# Reshaping a minibinder against a ClpS domain

The binder covered a surface with two parts. One was a helix presenting leucines and isoleucines among charged residues. The other was a neighbouring patch of strands, loops and short helices, where aromatic side chains lay close to acidic and basic ones. This surface belonged to a ClpS core domain-containing adaptor protein from Cytophagales.

Target sequence: MQTIYANQKALPSRKQLTETLIETITESEEQLDASLERELVLFKDEKNELDYIINTLIQVCKLSSGDAFDVVSEANAKGHSTITTGTFNELKPLRKGVCDKNIWVEIL

Starting minibinder, 71 residues in four helices: DSLSKKFEKDRELALELAEDSPNVSKAYAIVVEAKKNGGEKAPVDVSEYYSKMNSEERELFKVLIFLLYAQ

Structure prediction before any mutation:
């Protein structure tokens, strides 16, 4: 009788449940109104050096050095700051580029 | 059939999955407290825990934040 193996094979693993959830919510996020203006938001970050974050915003988000400094300074002082606005499709690659540099940003 | 109810089970599952990922759980708790207390006036700093997340954990965290703001 295959009861133990059947139960393991029939039930999704935690890894599979996580992957399915991520896919489902990502599809929901992509299906939001494509014309809706969204914000890419930087949060306060005491672990990364401020210059590292500033340079990341210049390189990934194409901000001027002045704008990048202002965004990072505001995030540090007030807890968050808007990097730029755009549609989800415009912001998604920016979010990925910044998050790949170990800096948490979100599309809100 | 509100947007909040549409994601209720997804939120419950995401929270359950996050229980085994302390970096995700701790970062999420920080965001929840900041949002509850008017996050614009209090610092929200998850960098200590975010920097320790692997790729899957960062995706789960992203899901949690989306679901939090979709309420």

Every structure and outcome here came from computation, and no affinity was measured. Each candidate was made by mutating the template, the best binder so far, and was compared with it. Mutations always refer to the binder.

## 1. Phe7Gln/Tyr50Ile

Phe7Gln/Tyr50Ile was predicted to destabilize the complex greatly. In the template, Phe7 on helix 1 lay against the target's Ile25 and Ser28, while Tyr50 on helix 3 covered target Asn102, Ile103 and Trp104. The candidate could not be placed reliably, perhaps because both patches lost an aromatic ring at once.

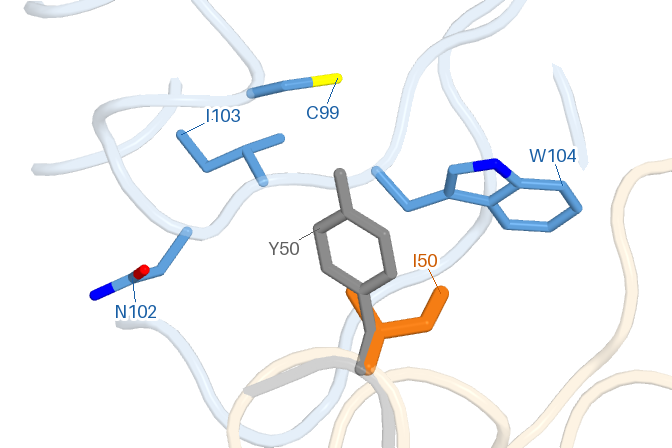
Tyr50Ile laid onto the template's pose near target Cys99, Asn102, Ile103 and Trp104, with the old side chain gray, the new one orange and target residues blue. In every panel, a dashed line is a polar contact in that particular model; the discussion ignores those that don't recur across predictions.

## 2. Phe7Leu/Arg58Thr

Predicted affinity was much lower with Phe7Leu/Arg58Thr, and the binding mode was again uncertain. Leucine kept position 7 hydrophobic but removed the ring. On helix 4, threonine was probably too short to reproduce Arg58's hydrogen bonds to target Asn102 and the backbone of Cys99. Either change could have been responsible.

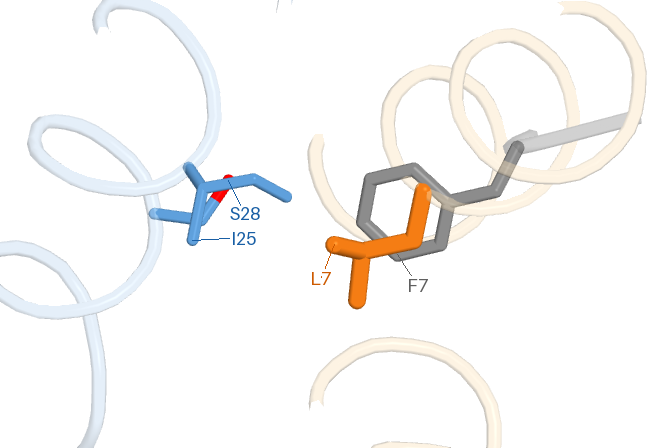
Phe7Leu beside target Ile25 and Ser28.

## 3. Tyr50Arg/Val63Phe

The modelled interface deteriorated with Tyr50Arg/Val63Phe. Arg50 retained only target Trp104 among the tyrosine's partners. Val63 on helix 4 had nestled against target Leu21, Ile22 and Ile25, whereas the larger phenylalanine reached just Ile25, suggesting a poorer fit.

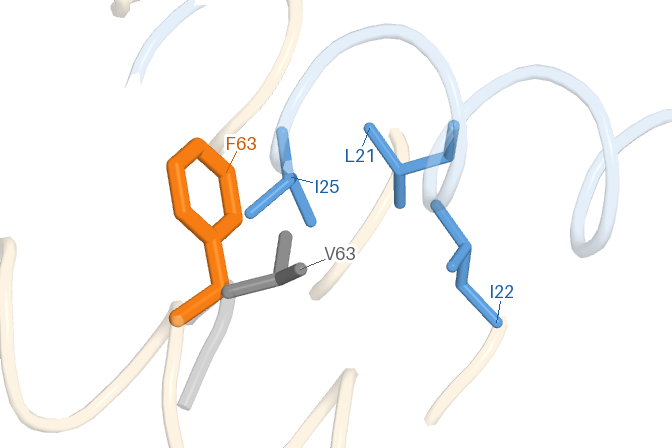
Val63Phe with target Leu21, Ile22 and Ile25.

## 4. Leu17Phe/Val44Ile/Glu56Ala

Leu17Phe/Val44Ile/Glu56Ala brought a large predicted loss. The binder's Leu17 had rested on target Arg14, Leu17 and Thr18, Val44 on target Phe43, and Glu56 had formed a salt bridge with target Lys15. Two side chains grew and a charge disappeared, but without a dependable pose the cause remained unclear.

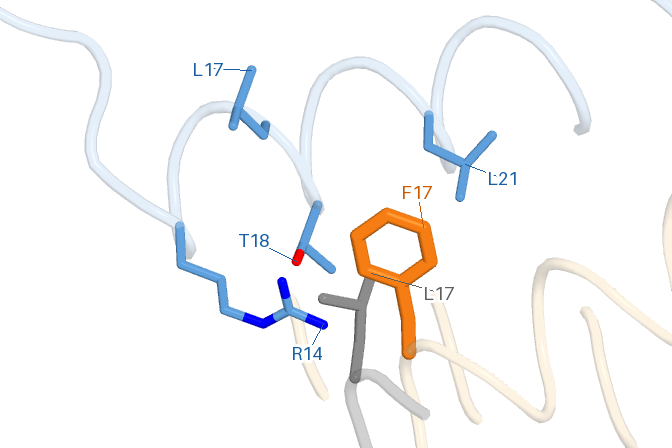
Leu17Phe near the target's Arg14, Leu17, Thr18 and Leu21.

## 5. Ser47Asn/Lys62Gly

Ser47Asn/Lys62Gly was predicted to stabilize the complex. Asn47 on helix 3 preserved the serine's hydrogen bond to target Asp45, though not those to the loop backbone. Lys62 on helix 4 had pressed against target Arg95, positive charge beside positive charge. Glycine may have helped by removing that repulsion, although the two mutations were not separated. The pair entered the template.

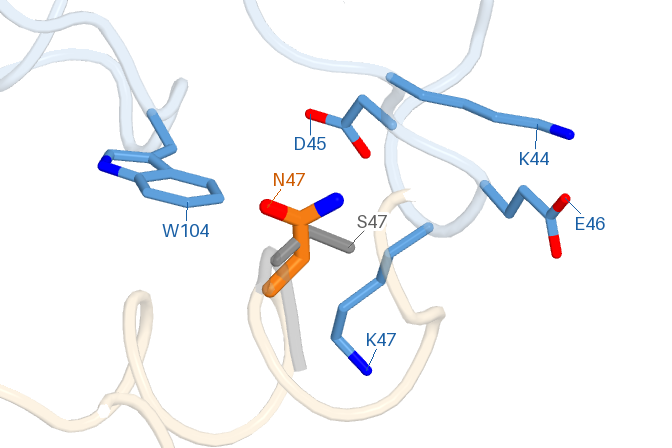
Ser47Asn among target Lys44, Asp45, Glu46, Lys47 and Trp104.

## 6. Glu40Lys/Asn47Ser/Tyr50Phe

Predicted affinity was essentially unchanged by Glu40Lys/Asn47Ser/Tyr50Phe, so the template stayed. Phe50 added target Cys99 and Asn102 to the tyrosine's partners, while Ser47 lost the hydrogen bond to target Asp45. These effects may have cancelled. Position 40 had little contact with either charge.

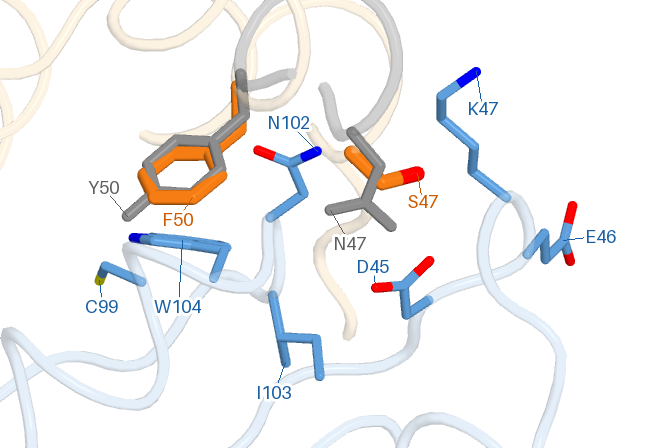
Tyr50Phe and Asn47Ser with target Asp45 to Lys47, Cys99 and Asn102 to Trp104.

## 7. Pro43Tyr/Val44Ala/Glu56Asp

The modelled interface improved with Pro43Tyr/Val44Ala/Glu56Asp. Pro43 on helix 3 had made no lasting contact, but tyrosine reached target Phe43, Gly79, His80 and Trp104. Ala44 added target Lys44 to its contact with Glu46. Asp56 gave up the salt bridge to target Lys15 and remained near the like-charged Glu19, so the new aromatic packing seemed the likeliest benefit. All three mutations were carried forward.

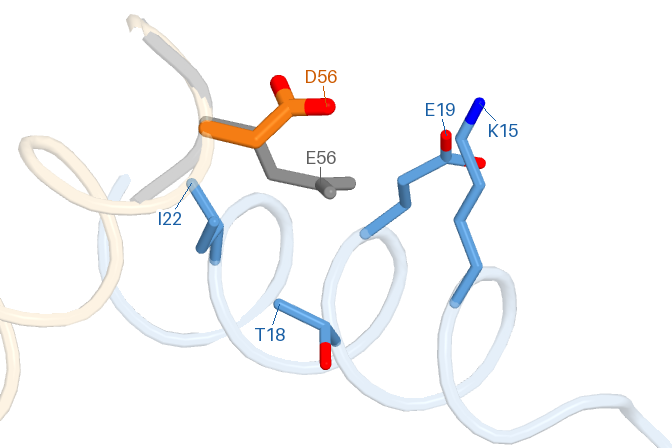
Glu56Asp near target Lys15, Thr18, Glu19 and Ile22.

## 8. Tyr50Glu/Asp56Ser

Tyr50Glu/Asp56Ser was inferior by the score. Glu50 kept contact with target Cys99 but left Ile103 and Trp104, a largely nonpolar patch that would be expected to suit a carboxylate poorly. Ser56 removed the repulsion with target Glu19, apparently without compensating.

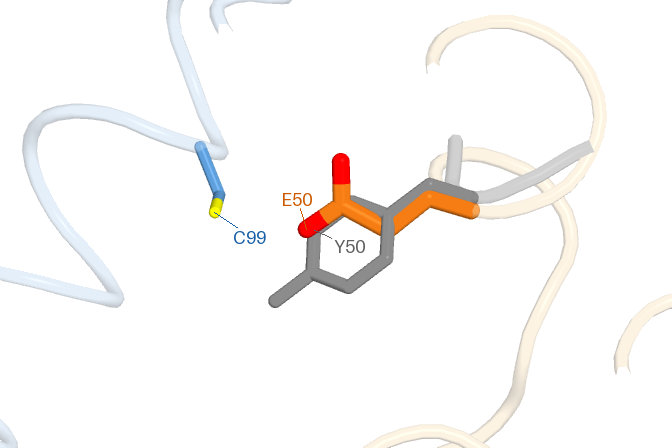
Tyr50Glu beside target Cys99, with the old binder laid onto the new pose.

## 9. Val46Ile/Ser51Tyr

With Val46Ile/Ser51Tyr, predicted affinity fell sharply. Both helix 3 positions kept their partners, 46 against target Trp104 and 51 against target Lys47. Elsewhere, the binder's Glu59 lost its salt bridge to target Arg95. Extra bulk may have strained the fit, but the contacts explained little of so large a drop.

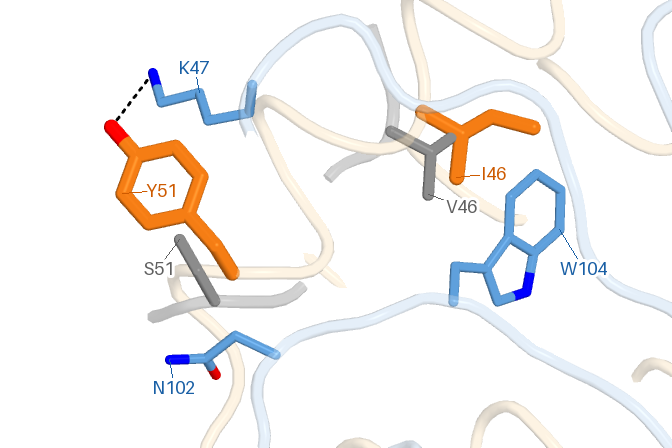
Ser51Tyr and Val46Ile with target Lys47, Asn102 and Trp104.

## 10. Glu48Tyr/Phe66Ile

The modelled interface deteriorated badly with Glu48Tyr/Phe66Ile. Glu48 had only grazed target Lys47, and tyrosine found no stable partner. Phe66 on helix 4 had spanned target Ile25, Glu29 and Arg38, while isoleucine retained only Glu29. The loss of the ring's reach was the more plausible cause.

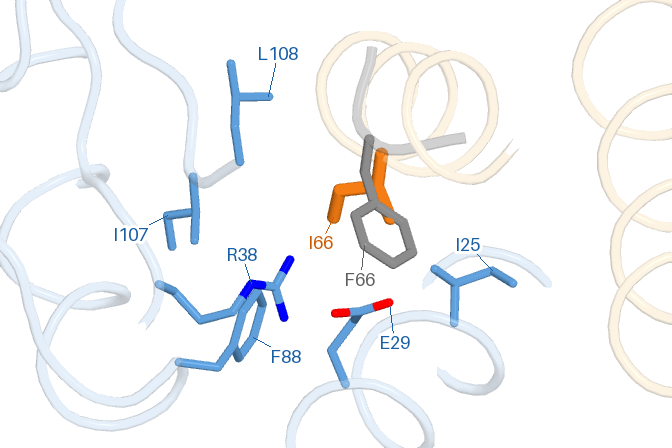
Phe66Ile among target Ile25, Glu29, Arg38, Phe88, Ile107 and Leu108.

## 11. Arg58Glu/Phe66Gln

Arg58Glu/Phe66Gln was far inferior by the score. Glu58 lost the arginine's hydrogen bonds to target Arg95, Cys99 and Asn102, and Gln66 merely brushed its surroundings. The result fitted a need for a large hydrophobic ring at 66, though the charge reversal at 58 could also have mattered.

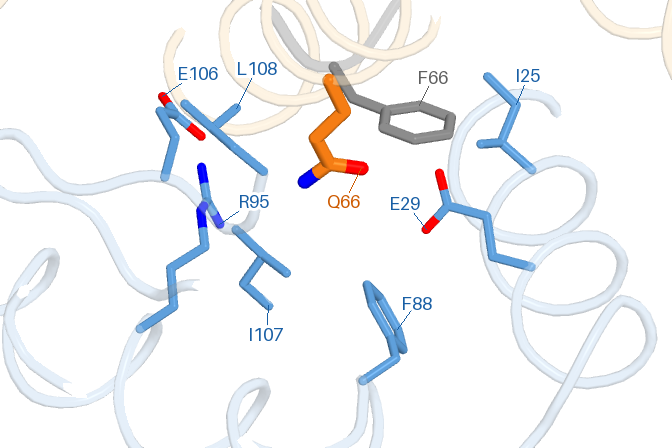
Phe66Gln near target Ile25, Glu29, Phe88, Arg95 and Glu106 to Leu108.

## 12. Phe7Tyr/Asp10Leu

Phe7Tyr/Asp10Leu produced a predicted gain. Tyr7 kept a ring against target Ser28 and, while leaving Ile25, formed a hydrogen bond to Glu29. Asp10 had held a charge against target Leu21 and Ile25. Leucine instead lay on Leu21 and Thr24, probably a better chemical match. The binder's Lys6 also gained a hydrogen bond to target Ser28. This candidate became the template.

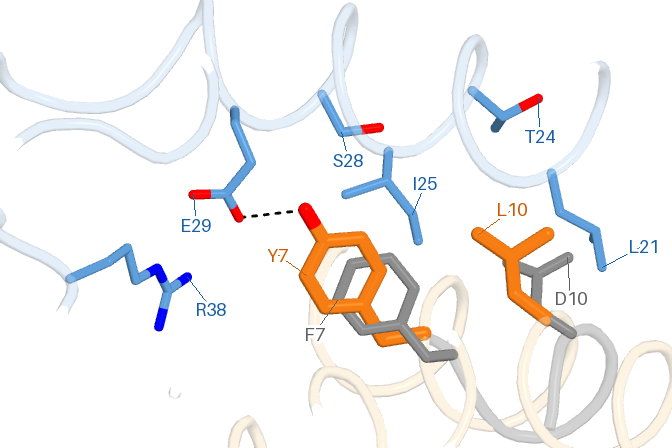
Phe7Tyr and Asp10Leu with target Leu21, Thr24, Ile25, Ser28, Glu29 and Arg38.

## 13. Tyr50Phe/Arg58Gln/Tyr69Phe

Tyr50Phe/Arg58Gln/Tyr69Phe was about level with the template by the score and was not adopted. Phe50 added target Cys99 alongside Trp104, and Phe69 on helix 4 added target Phe43 alongside Leu108. Gln58 kept only the backbone hydrogen bond to target Arg95. Arginine's side-chain bonds were thus dispensable here, possibly offset by the extra packing.

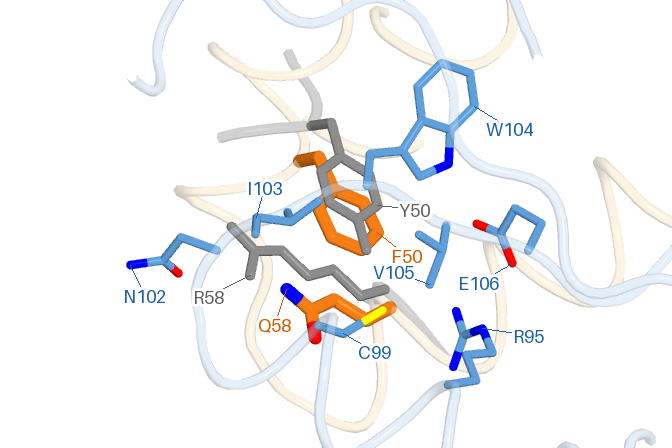
Tyr50Phe and Arg58Gln near target Arg95, Cys99 and Asn102 to Glu106.

## 14. Tyr7Leu/Ser51Asn

A large predicted loss followed Tyr7Leu/Ser51Asn. Asn51 preserved the serine's packing and hydrogen bond with target Lys47. Leu7, however, let go of target Ser28 and Glu29, and the binder's Leu10 slipped off target Leu21. As in candidates 1 and 2, removing the ring at position 7 was a likely cause.

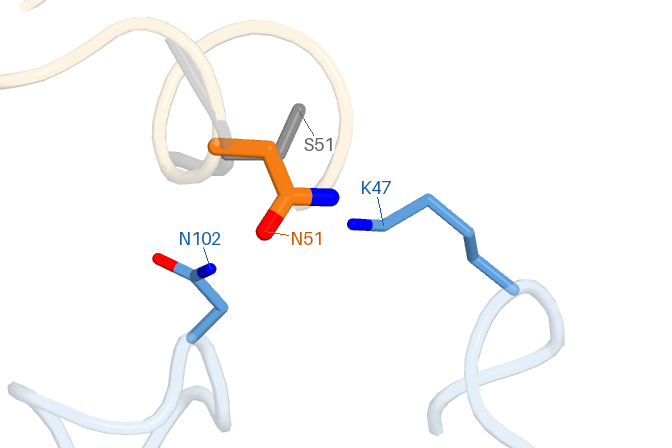
Ser51Asn beside target Lys47 and Asn102.

## 15. Lys6Gln/Glu59Ile/Ile65Ala

Lys6Gln/Glu59Ile/Ile65Ala was predicted to destabilize the complex severely. Gln6 lost the hydrogen bond to target Ser28. On helix 4, Ile59 still touched target Ile22 but could not form the salt bridge to Arg95, and Ala65 offered a smaller surface to target Glu106. The binder shifted and its Tyr7 lost its partners, making the effects hard to assign.

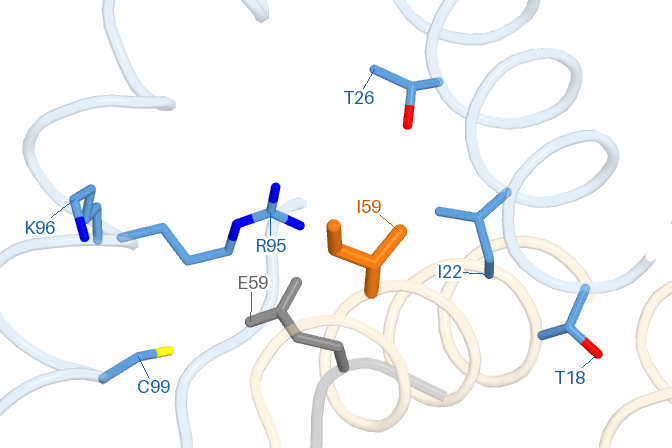
Glu59Ile among target Thr18, Ile22, Thr26, Arg95, Lys96 and Cys99.

## 16. Glu40Asp/Glu59Asp

Predicted affinity was lower with Glu40Asp/Glu59Asp. Position 40 remained at the fringe of the interface. Asp59 held the salt bridge to target Arg95 but no longer lay against Ile22. This suggested that glutamate's extra methylene let it serve a charged and a nonpolar neighbour together.

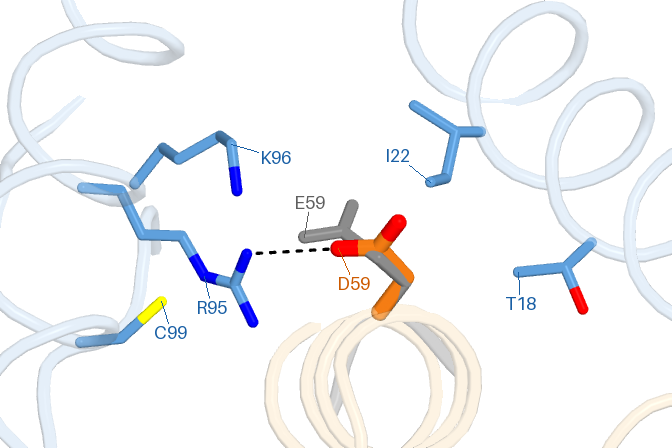
Glu59Asp with target Thr18, Ile22, Arg95, Lys96 and Cys99.

## 17. Tyr50Leu/Phe61Met

Tyr50Leu/Phe61Met gave a predicted loss. Leu50 still met target Trp104, but Met61 on helix 4 lost the phenylalanine's contact with that tryptophan and only skimmed target Glu106. The pose moved, breaking the hydrogen bonds of the binder's Lys6 and Tyr7. Flat rings may have seated the binder better than these flexible side chains.

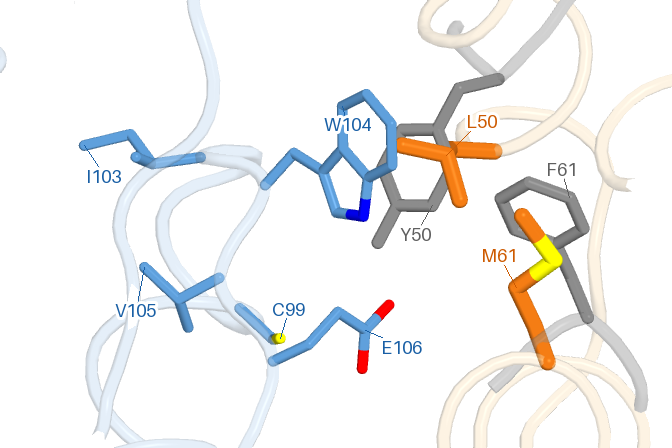
Tyr50Leu and Phe61Met near target Cys99 and Ile103 to Glu106.

## 18. Val46Ala/Tyr50Phe

Val46Ala/Tyr50Phe was superior by the score. Ala46 stayed against target Trp104, while Phe50 extended from Trp104 to Cys99 and Ile103. The binder's Glu40 also settled onto target Lys44 and Lys78. Tyr50Phe had appeared in two neutral candidates, so the smaller residue at 46 may have helped helix 3 fit, though it was never tested alone. Both mutations were kept.

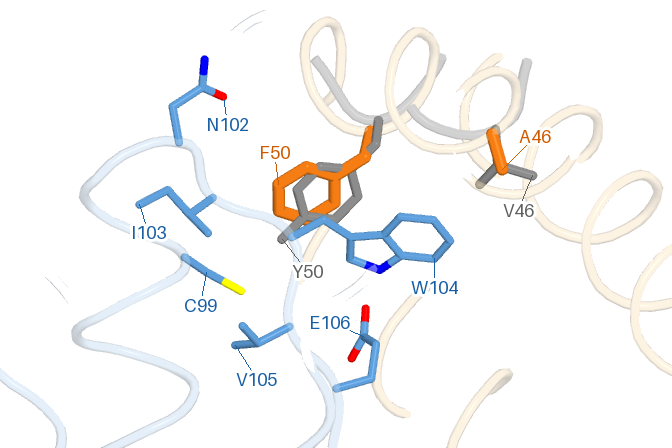
Tyr50Phe and Val46Ala with target Cys99 and Asn102 to Glu106.

## 19. Arg58Gln/Glu59Phe/Gly62Thr

Predicted affinity was far lower with Arg58Gln/Glu59Phe/Gly62Thr. Gln58 lost its hold on the target, and Phe59 traded the salt bridge to target Arg95 for added contact with Ile25. Thr62 gained a hydrogen bond to target Glu106, but the binder's Lys6 and Tyr7 lost theirs. Since candidate 13 had tolerated Gln58, the changes at 59 and 62 were the stronger suspects.

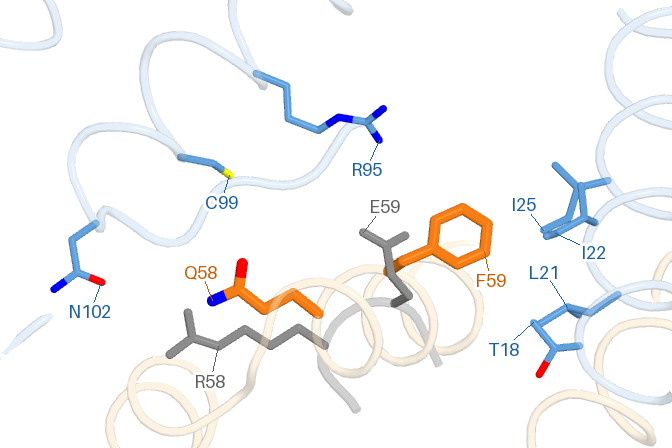
Glu59Phe and Arg58Gln near target Thr18, Leu21, Ile22, Ile25, Arg95, Cys99 and Asn102.

## What this target wants from a binder

Candidate 18 was the best overall, far superior to the start by the score and with a confidently predicted interface. It carried Phe7Tyr/Asp10Leu/Pro43Tyr/Val44Ala/Val46Ala/Ser47Asn/Tyr50Phe/Glu56Asp/Lys62Gly.

Final sequence: DSLSKKYEKLRELALELAEDSPNVSKAYAIVVEAKKNGGEKAYADANEYFSKMNSDERELFGVLIFLLYAQ

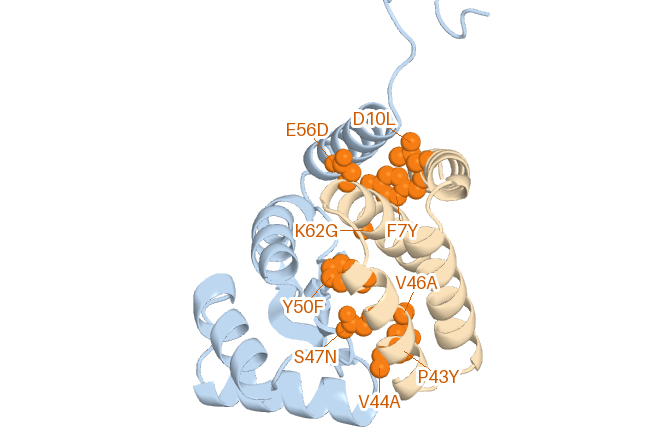
The final complex, with the target pale blue, the binder pale orange and side chains that differ from the start shown as orange spheres.

Because mutations always came in groups, the preferences at single positions are inferences. Along the target's Leu21 to Glu29 helix face, the predictions favored an aromatic residue at binder position 7, with tyrosine able to bond to Glu29. They also favored leucine at 10, a compact valine at 63 and phenylalanine at 66.

Around target Trp104, they favored rings at binder positions 50 and 61 and a small side chain at 46, with Tyr43 covering the nearby target Phe43 and His80. Near target Arg95, they favored glutamate at 59, long enough to reach target Ile22 as well, and glycine at 62. Arg58 supplied hydrogen bonds but was replaceable in one setting.

The predictions argued against swapping the rings at 7, 50, 61 and 66 for aliphatic or polar residues, adding bulk at 46, 51 or 63, shortening or neutralizing Glu59, and placing a positive charge at 62 beside target Arg95.